Edits to a minibinder against ZapA

The target was cell division protein ZapA from Eubacteriales.

Target sequence: MSDELNLVDVEINGVRYTLKGDTSPENIFKMSRHVDEQIKLVMRRNPRLSLYKAAVLVALNITEELFILREEYDSLVQILEPESKPNK

Starting binder sequence: PSIRRLAERLRQKTLALMIAIIIAEFAQLDEPARRTAREEDEGGRPVEIEVSISAEGARRARRQSQ

Predicted complex (target, then binder):
Amino acid sequence: MSDELNLVDVEINGVRYTLKGDTSPENIFKMSRHVDEQIKLVMRRNPRLSLYKAAVLVALNITEELFILREEYDSLVQILEPESKPNK
Amino acid sequence: PSIRRLAERLRQKTLALMIAIIIAEFAQLDEPARRTAREEDEGGRPVEIEVSISAEGARRARRQSQ
Repeated sequence: MSDELNLVDVEINGVRYTLKGDTSPENIFKMSRHVDEQIKLVMRRNPRLSLYKAAVLVALNITEELFILREEYDSLVQILEPESKPNK
Repeated sequence: PSIRRLAERLRQKTLALMIAIIIAEFAQLDEPARRTAREEDEGGRPVEIEVSISAEGARRARRQSQ
């Protein structure tokens, strides 16, 4: 019942969506524009791709970037606190 | 390259990934029907999609700042 989510209207590949998230509306909008740009780039390079396949490819690319960033983040945390407390 | 900057980038990438996955899900479910409706009703209403985005990072940051 908590109403902590923000509603943002966006357009991706000519289709309108109402997105709901618990981060700032500006953040939701900016990331939606990024996804739209990536989908358009993929479809431009592969004009036969459906929206579905283009979105899947974009998701895979972002997933790879996420793993790289996560590893970088974890490495930096270990360098700054080499004896980090184990969780509780 | 600060930890805060990396954490922000991680959050942004996660949000973008969730959006891409939801777009793919909706495109797969009704692709033929959506294409037909779009051609007939160009002034059509928006497709409502609720994206549930993880708040784990935001909630932890708020608790620590309090």

All structures and effects on binding reported here were computed predictions, not laboratory measurements.

1. As a variant of the starting template, p.Ile23Trp was a weaker predicted binder. Ile23, in the binder's first helix, had nestled among target Ile12, Tyr17, Leu51 and Ala55. With tryptophan there, the binder could not be placed reliably, suggesting that this largely hydrophobic pocket had too little room for an indole ring. The edit was dropped.

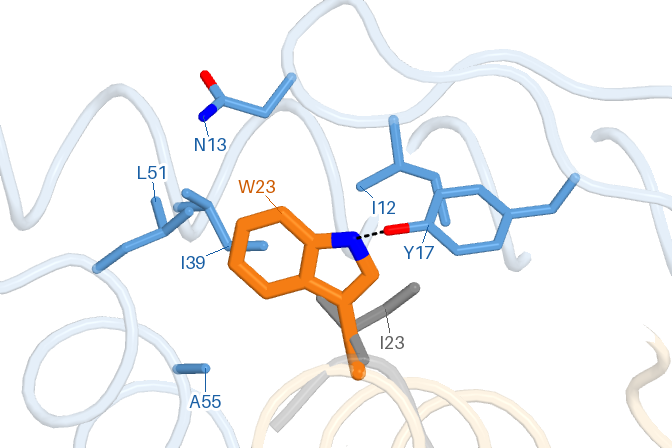
The p.Ile23Trp site, with the old side chain in gray, the new one in orange, and target residues including Ile12, Tyr17, Leu51 and Ala55 in blue. In every panel, a dashed line is a polar contact in that particular model; the discussion ignores those that don't recur across predictions.

2. For the p.Gly57Gln variant, the prediction was much better binding. Gly57, in the binder's second helix, had made no lasting contact, whereas glutamine lay against target Arg16 and hydrogen-bonded to its backbone. The binder also shifted: its Glu48 gained backbone hydrogen bonding with target Asp22 and its Ile49 met target Met31, while its Lys13 and Leu15 lost some packing. An amide able to reach the target's strand probably helped, together with the new seating. This variant became the template.

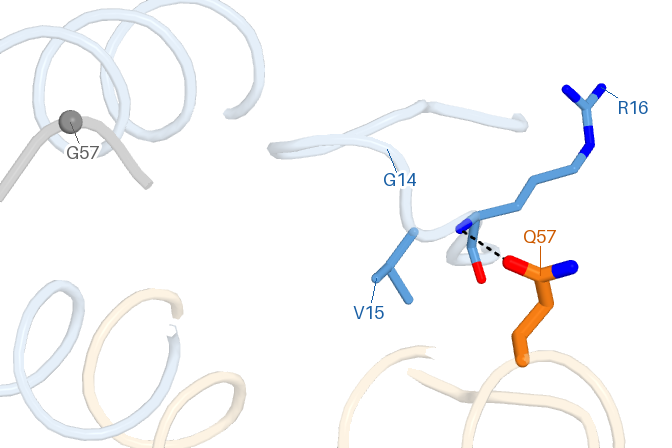
The p.Gly57Gln site beside target Gly14, Val15 and Arg16, with the old binder superposed on the new pose.

3. Following p.Ile3Pro, the modelled complex was far less stable. Ile3, near the start of the binder's first helix, had covered target Tyr73, Leu76, Val77 and Leu80; proline reached only Leu76. The pose moved, and binder Glu48 lost its hydrogen bonds to target Asp22. Reduced hydrophobic coverage was a likely cause, and proline may also have altered the start of the helix. Ile3 was kept.

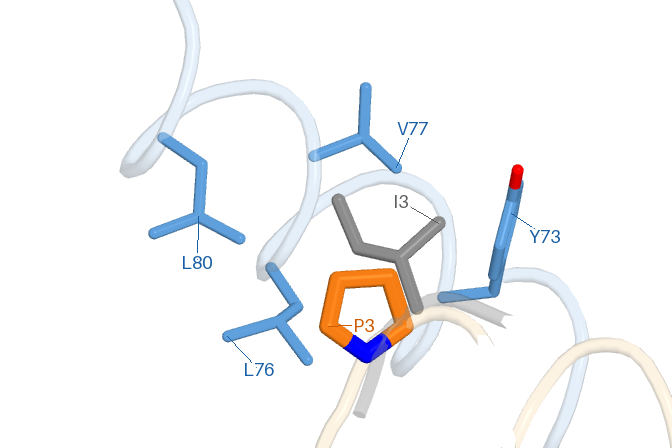
The p.Ile3Pro site with target Tyr73, Leu76, Val77 and Leu80.

4. The variant combining p.Glu8Ser, p.Glu50Asp and p.Arg60Asn was a much weaker predicted binder than the template. Binder position 8, in the first helix, had no persistent contact either way. Glu50, in the binder's second strand, had paired backbone to backbone with target Lys20, and Arg60, in its second helix, had rested on target Val15. Both contacts disappeared as the pose shifted. The shorter reach of asparagine and the low strand propensity of aspartate were plausible causes, but no edit was isolated. None was retained.

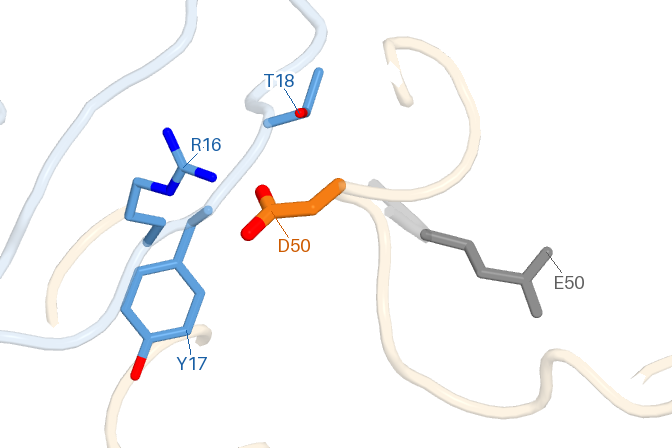
The p.Glu50Asp site near target Arg16, Tyr17 and Thr18, with the old binder superposed on the new pose.

5. For p.Ser65Arg, the prediction was worse binding. Ser65, at the end of the binder's second helix, had hydrogen-bonded to the backbone of target Tyr52. Arginine lost that bond and only grazed target Arg48, Leu49 and Ser50. A short hydroxyl apparently suited this backbone site better than a long cation brought near another arginine. The template was unchanged.

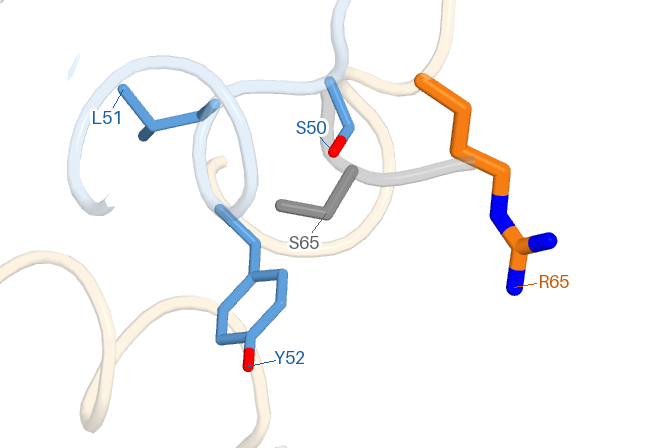
The p.Ser65Arg site with target Ser50, Leu51 and Tyr52.

6. Following p.Ala27Gln, p.Val51Glu and p.Ile53His, the complex was predicted to be far less stable. Binder Ala27, in the first helix, had sat against target Leu51 and Tyr52. On the binder's second strand, Val51 had contacted target Tyr17 and Leu19, and Ile53 had shared that tyrosine. No dependable pose remained. Polar groups were probably costly to bury on these hydrophobic surfaces, although their separate effects were unknown. All three edits were discarded.

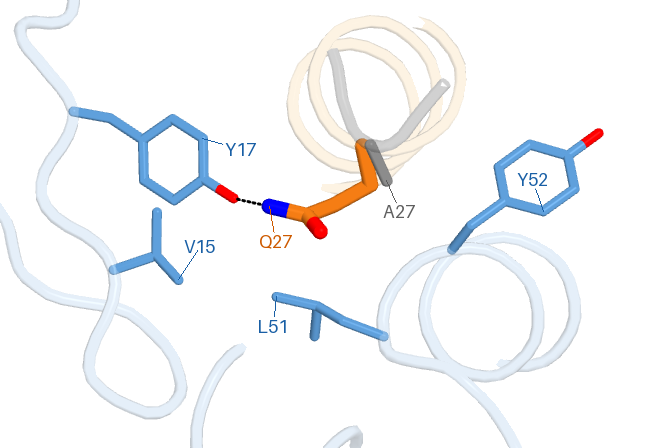
The p.Ala27Gln site with target Val15, Tyr17, Leu51 and Tyr52.

7. With p.Lys13Arg, p.Ile23Tyr and p.Ile49Leu, the variant was a far weaker predicted binder. In the template, Lys13 had formed a salt bridge with target Glu65, Ile23 had occupied the pocket at target Ile12 and Tyr17, and strand residue Ile49 had met target Leu19 and Met31. The variant's placement was too uncertain to assign contacts. Crowding by tyrosine would have agreed with the tryptophan result, but the other edits could also have contributed. The template stood.

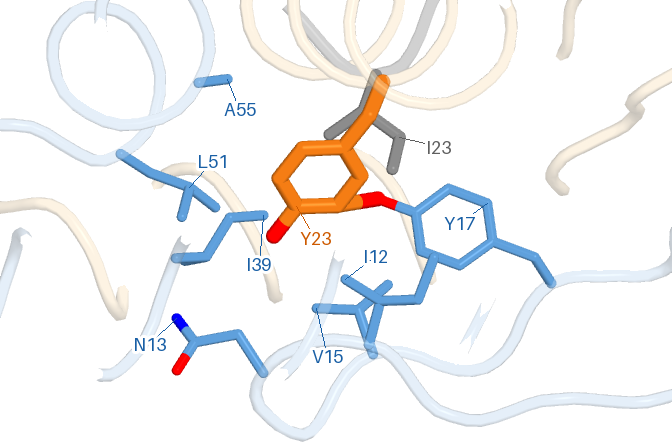
The p.Ile23Tyr site with target Ile12, Tyr17, Ile39, Leu51 and Ala55.

8. For p.Gln57Trp, the computed result was much worse binding. Tryptophan lost both the backbone hydrogen bond and the packing that glutamine had made with target Arg16, and found no stable partner. Contacts elsewhere were rearranged, including the loss of binder Val51 against target Tyr17. Since neither glycine nor tryptophan had engaged this site, it seemed to favor a slender polar side chain over sheer size. Gln57 stayed.

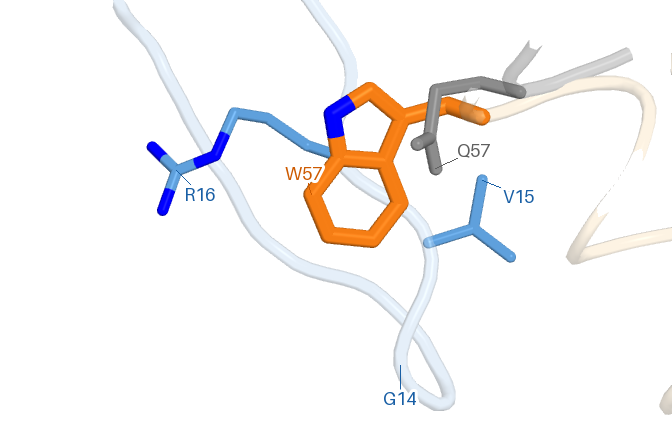
The p.Gln57Trp site with target Gly14, Val15 and Arg16.

9. Following p.Ile23Leu, the modelled complex was about equally stable. Leucine held on to target Ile12 and Tyr17 but gave up Ile39 and Ala55. Nearby, binder Ala24 picked up target Ala55 and binder Ile19 gained target Leu19 and Met31, perhaps offsetting losses here and elsewhere. The pocket appeared to accept different branching in an aliphatic side chain of the same size. The template kept Ile23.

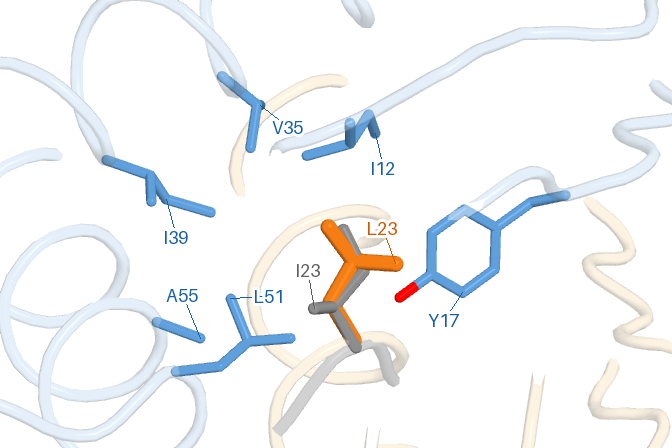
The p.Ile23Leu site with target Ile12, Tyr17, Ile39 and Ala55.

10. As a variant of the template, p.Ala24Phe was a much weaker predicted binder. Ala24, in the binder's first helix, had lain against target Tyr52, and with phenylalanine no trustworthy pose emerged. The helices probably approached closely enough here to admit a methyl group but exclude a ring. The edit was dropped.

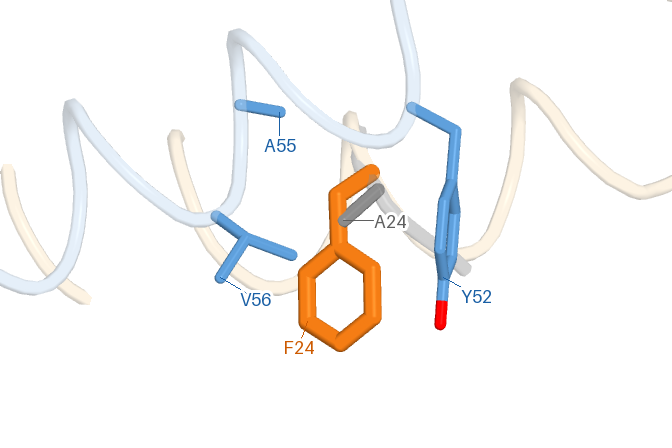
The p.Ala24Phe site with target Tyr52, Ala55 and Val56.

11. For p.Leu10Phe, predicted binding was about the same. Leu10, in the binder's first helix, had contacted target Leu69, Arg70 and Tyr73. Phenylalanine instead lay on target Leu66 and Leu69, and binder Lys13 added packing against target Glu65. This looked like an even exchange of surface along the same target helix. Leu10 was retained.

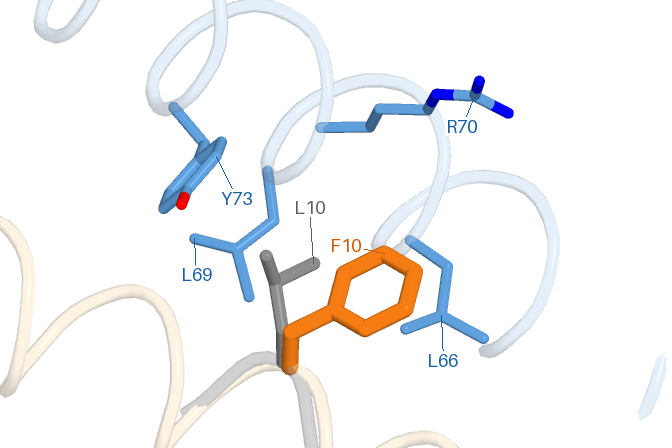
The p.Leu10Phe site with target Leu66, Leu69, Arg70 and Tyr73.

12. Following p.Ser52Met, the computed stability of the complex was essentially unchanged. This position in the binder's second strand kept its backbone pairing with target Thr18, while the serine side chain's hydrogen bond gave way to methionine packing on the same residue. The main-chain pairing probably mattered more than the choice of side chain. The edit was not carried forward.

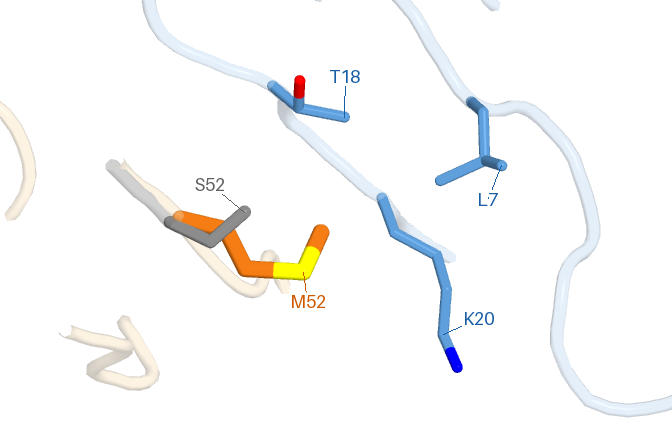
The p.Ser52Met site with target Leu7, Thr18 and Lys20.

13. As a variant of the template, p.Gly43Leu was a stronger predicted binder. Gly43, in a binder loop, had no regular partner, and leucine merely brushed target Tyr73, so direct contact did little to explain the gain. Elsewhere, binder Arg11 gained a salt bridge to target Asp22, binder Gln12 a hydrogen bond to target Asn27, and binder Ile19 packing on target Leu19, while binder Ile49 left target Met31. Replacing a flexible glycine may have acted indirectly through the loop's shape. This variant became the template.

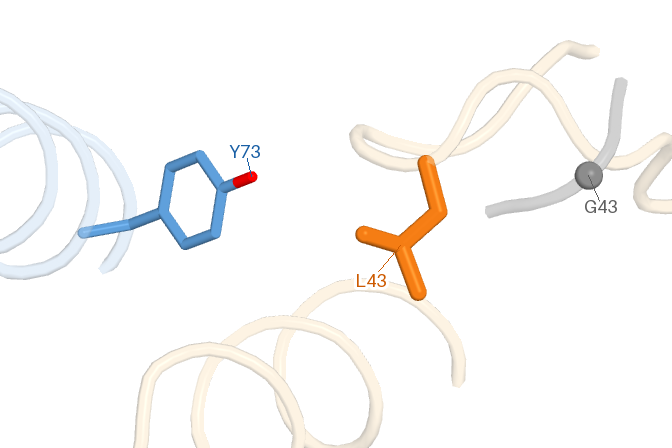
The p.Gly43Leu site near target Tyr73, with the old binder superposed on the new pose.

14. For p.Glu48Asp, the prediction was roughly unchanged binding. Glu48, in the binder's second strand, had made backbone hydrogen bonds with target Asp22 despite their like charges. Aspartate kept the charge pairing and touched that residue without those bonds, and the salt bridge from binder Arg11 also went. The contacts did not explain why these losses cost so little. Glu48 stayed.

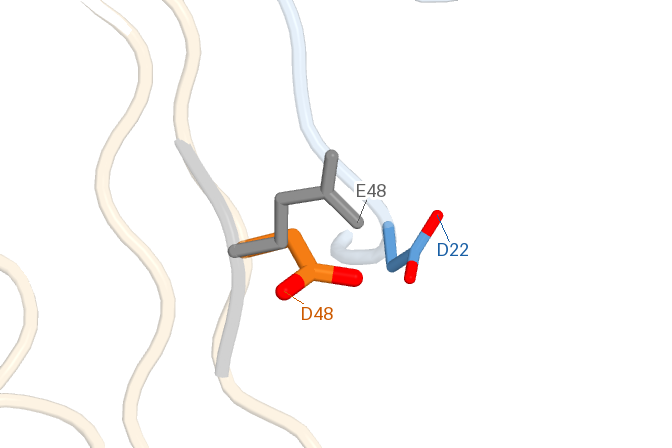
The p.Glu48Asp site with target Asp22.

15. Following p.Ala7Thr, p.Ala16Ser and p.Ile23Asn, all in the binder's first helix, the modelled complex was far less stable. Binder Ala7 had only skimmed target Tyr73, and binder Ala16 had sat loosely by target Met31, His34, Val35 and Ile62, while binder Ile23 had packed against target Ile12 and Tyr17. The variant had no reliable placement. Burying asparagine in a hydrophobic pocket was a plausible penalty, though inseparable from the other polar replacements. None was kept.

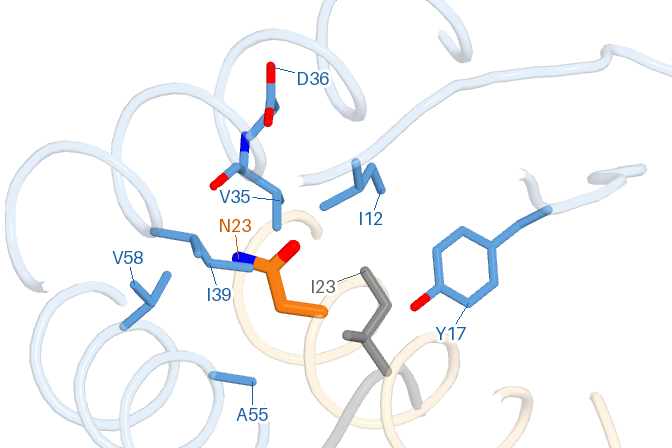
The p.Ile23Asn site among target Ile12, Tyr17, Val35, Ile39 and Ala55, with the variant superposed on the earlier design's pose.

16. Relative to the template, p.Ala27Glu was a weaker predicted binder. Glutamate still contacted target Leu51 and Tyr52, as alanine had. Despite some gains elsewhere, binder Leu17 lost target Ile62 and Leu66, and binder Ala24 lost target Ala55. A larger, charged group on this nonpolar patch may have disturbed the seating of the first helix. The edit was dropped.

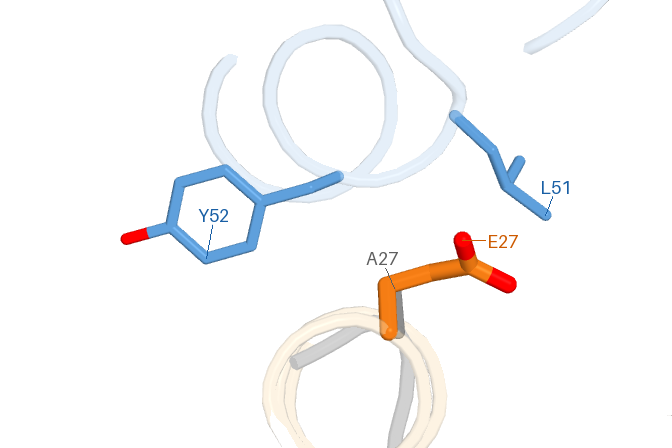
The p.Ala27Glu site with target Leu51 and Tyr52.

17. For the variant with p.Thr14Ile, p.Leu15Tyr and p.Ala16Leu, the prediction was better binding. Along the binder's first helix, position 14 remained at the fringe of target Leu66. Binder Tyr15 kept the earlier contact with target Met31, added Thr23 and hydrogen-bonded to Asp22. Binder Leu16 packed against target Met31, His34 and Ile62, which alanine had scarcely reached. Filling that space and adding a hydrogen bond probably outweighed some lost packing by binder Leu17 and Ile49, but no single edit could be credited. All three entered the template.

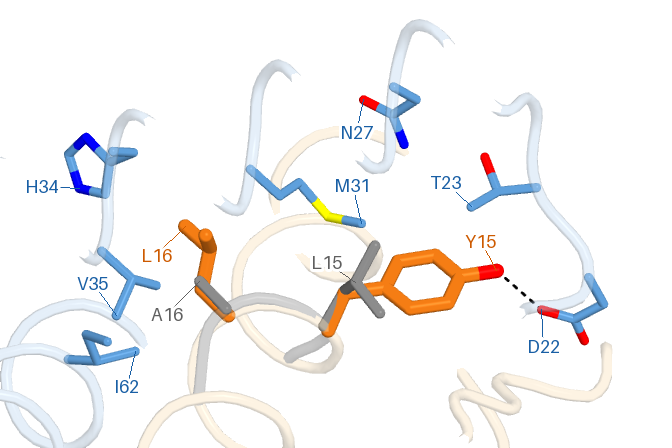
The p.Ala16Leu and p.Leu15Tyr sites with target Asp22, Thr23, Met31, His34 and Ile62.

18. Following p.Leu10Ala, the complex was predicted to be about as stable as before. Alanine gave up leucine's packing on target Leu69, Arg70 and Tyr73 and made only glancing contact with target Leu66 and Leu69. Binder Arg11 lost its salt bridge, but binder Ala7 met target Tyr73 and binder Lys13 gained packing on target Ile62 and Glu65. Neighbors may have compensated, consistent with the earlier tolerance of phenylalanine. The template kept Leu10.

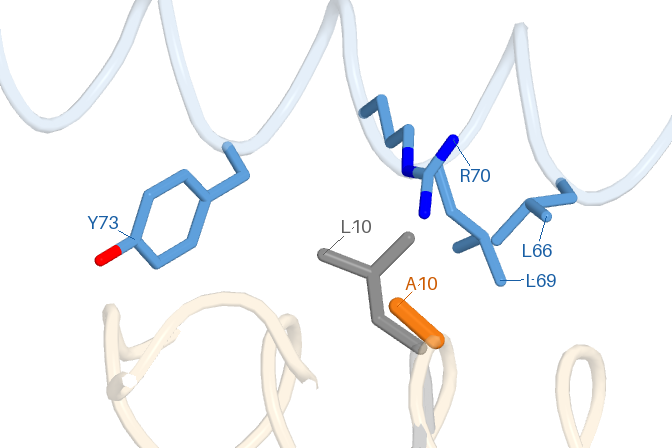
The p.Leu10Ala site with target Leu66, Leu69, Arg70 and Tyr73.

19. As a variant of the template, p.Glu48Val was predicted to be about equally effective. Valine preserved the backbone hydrogen bonds with target Asp22, removed the like-charge pairing and reached target Leu5, while binder Ile19 lost target Leu19. Taken with the aspartate variant, this suggested that side-chain identity mattered little at binder position 48. The edit was not adopted.

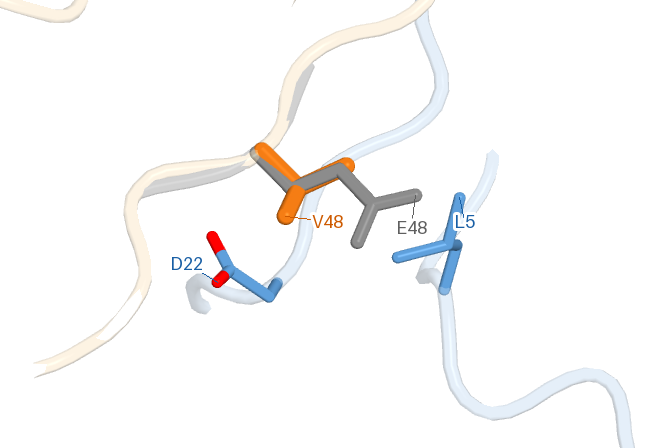
The p.Glu48Val site with target Leu5 and Asp22.

The best design overall was variant 17, carrying p.Thr14Ile, p.Leu15Tyr, p.Ala16Leu, p.Gly43Leu and p.Gly57Gln. It was predicted to bind far better than the starting design, and its interface was modelled with confidence.

Final binder sequence: PSIRRLAERLRQKIYLLMIAIIIAEFAQLDEPARRTAREEDELGRPVEIEVSISAEQARRARRQSQ

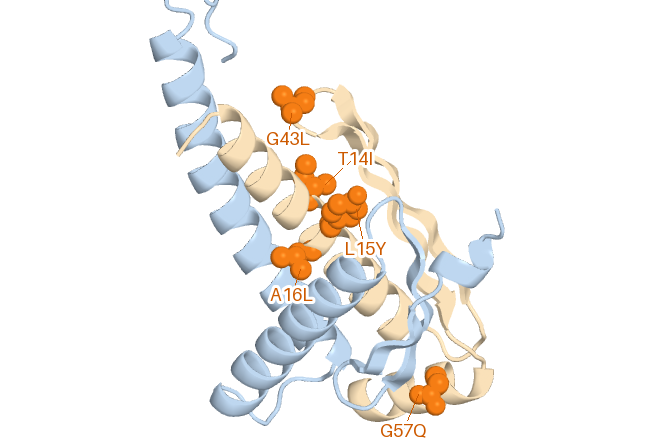
The whole final complex, with the target in pale blue, the binder in pale orange and the side chains that differ from the start as orange spheres.

The predictions favored a long binder helix with hydrophobic side chains sized to each part of ZapA. That meant isoleucine at binder position 3 for target Tyr73, Leu76 and Leu80, isoleucine or leucine at 23 for target Ile12 and Tyr17, and alanine at 24 and 27 beside target Tyr52. Around target Met31 there appeared to be more room, and binder Tyr15 and Leu16 were favored as a set with Ile14.

They also favored a binder strand paired with the backbone of target Thr18, Lys20 and Asp22, presenting Val51 and Ile53 to target Tyr17. In the binder's second helix, Gln57 and Ser65 supplied polar groups that reached the backbone of target Arg16 and Tyr52, respectively. Leucine was preferred to glycine at binder loop position 43, possibly indirectly, while positions 10, 48 and 52 tolerated the replacements tried. The binder edits to avoid, by these predictions, were proline at 3, bulky rings at 23, 24 or 57, glutamate at 27, arginine at 65, and combinations that made the hydrophobic face polar or disrupted the strand pairing.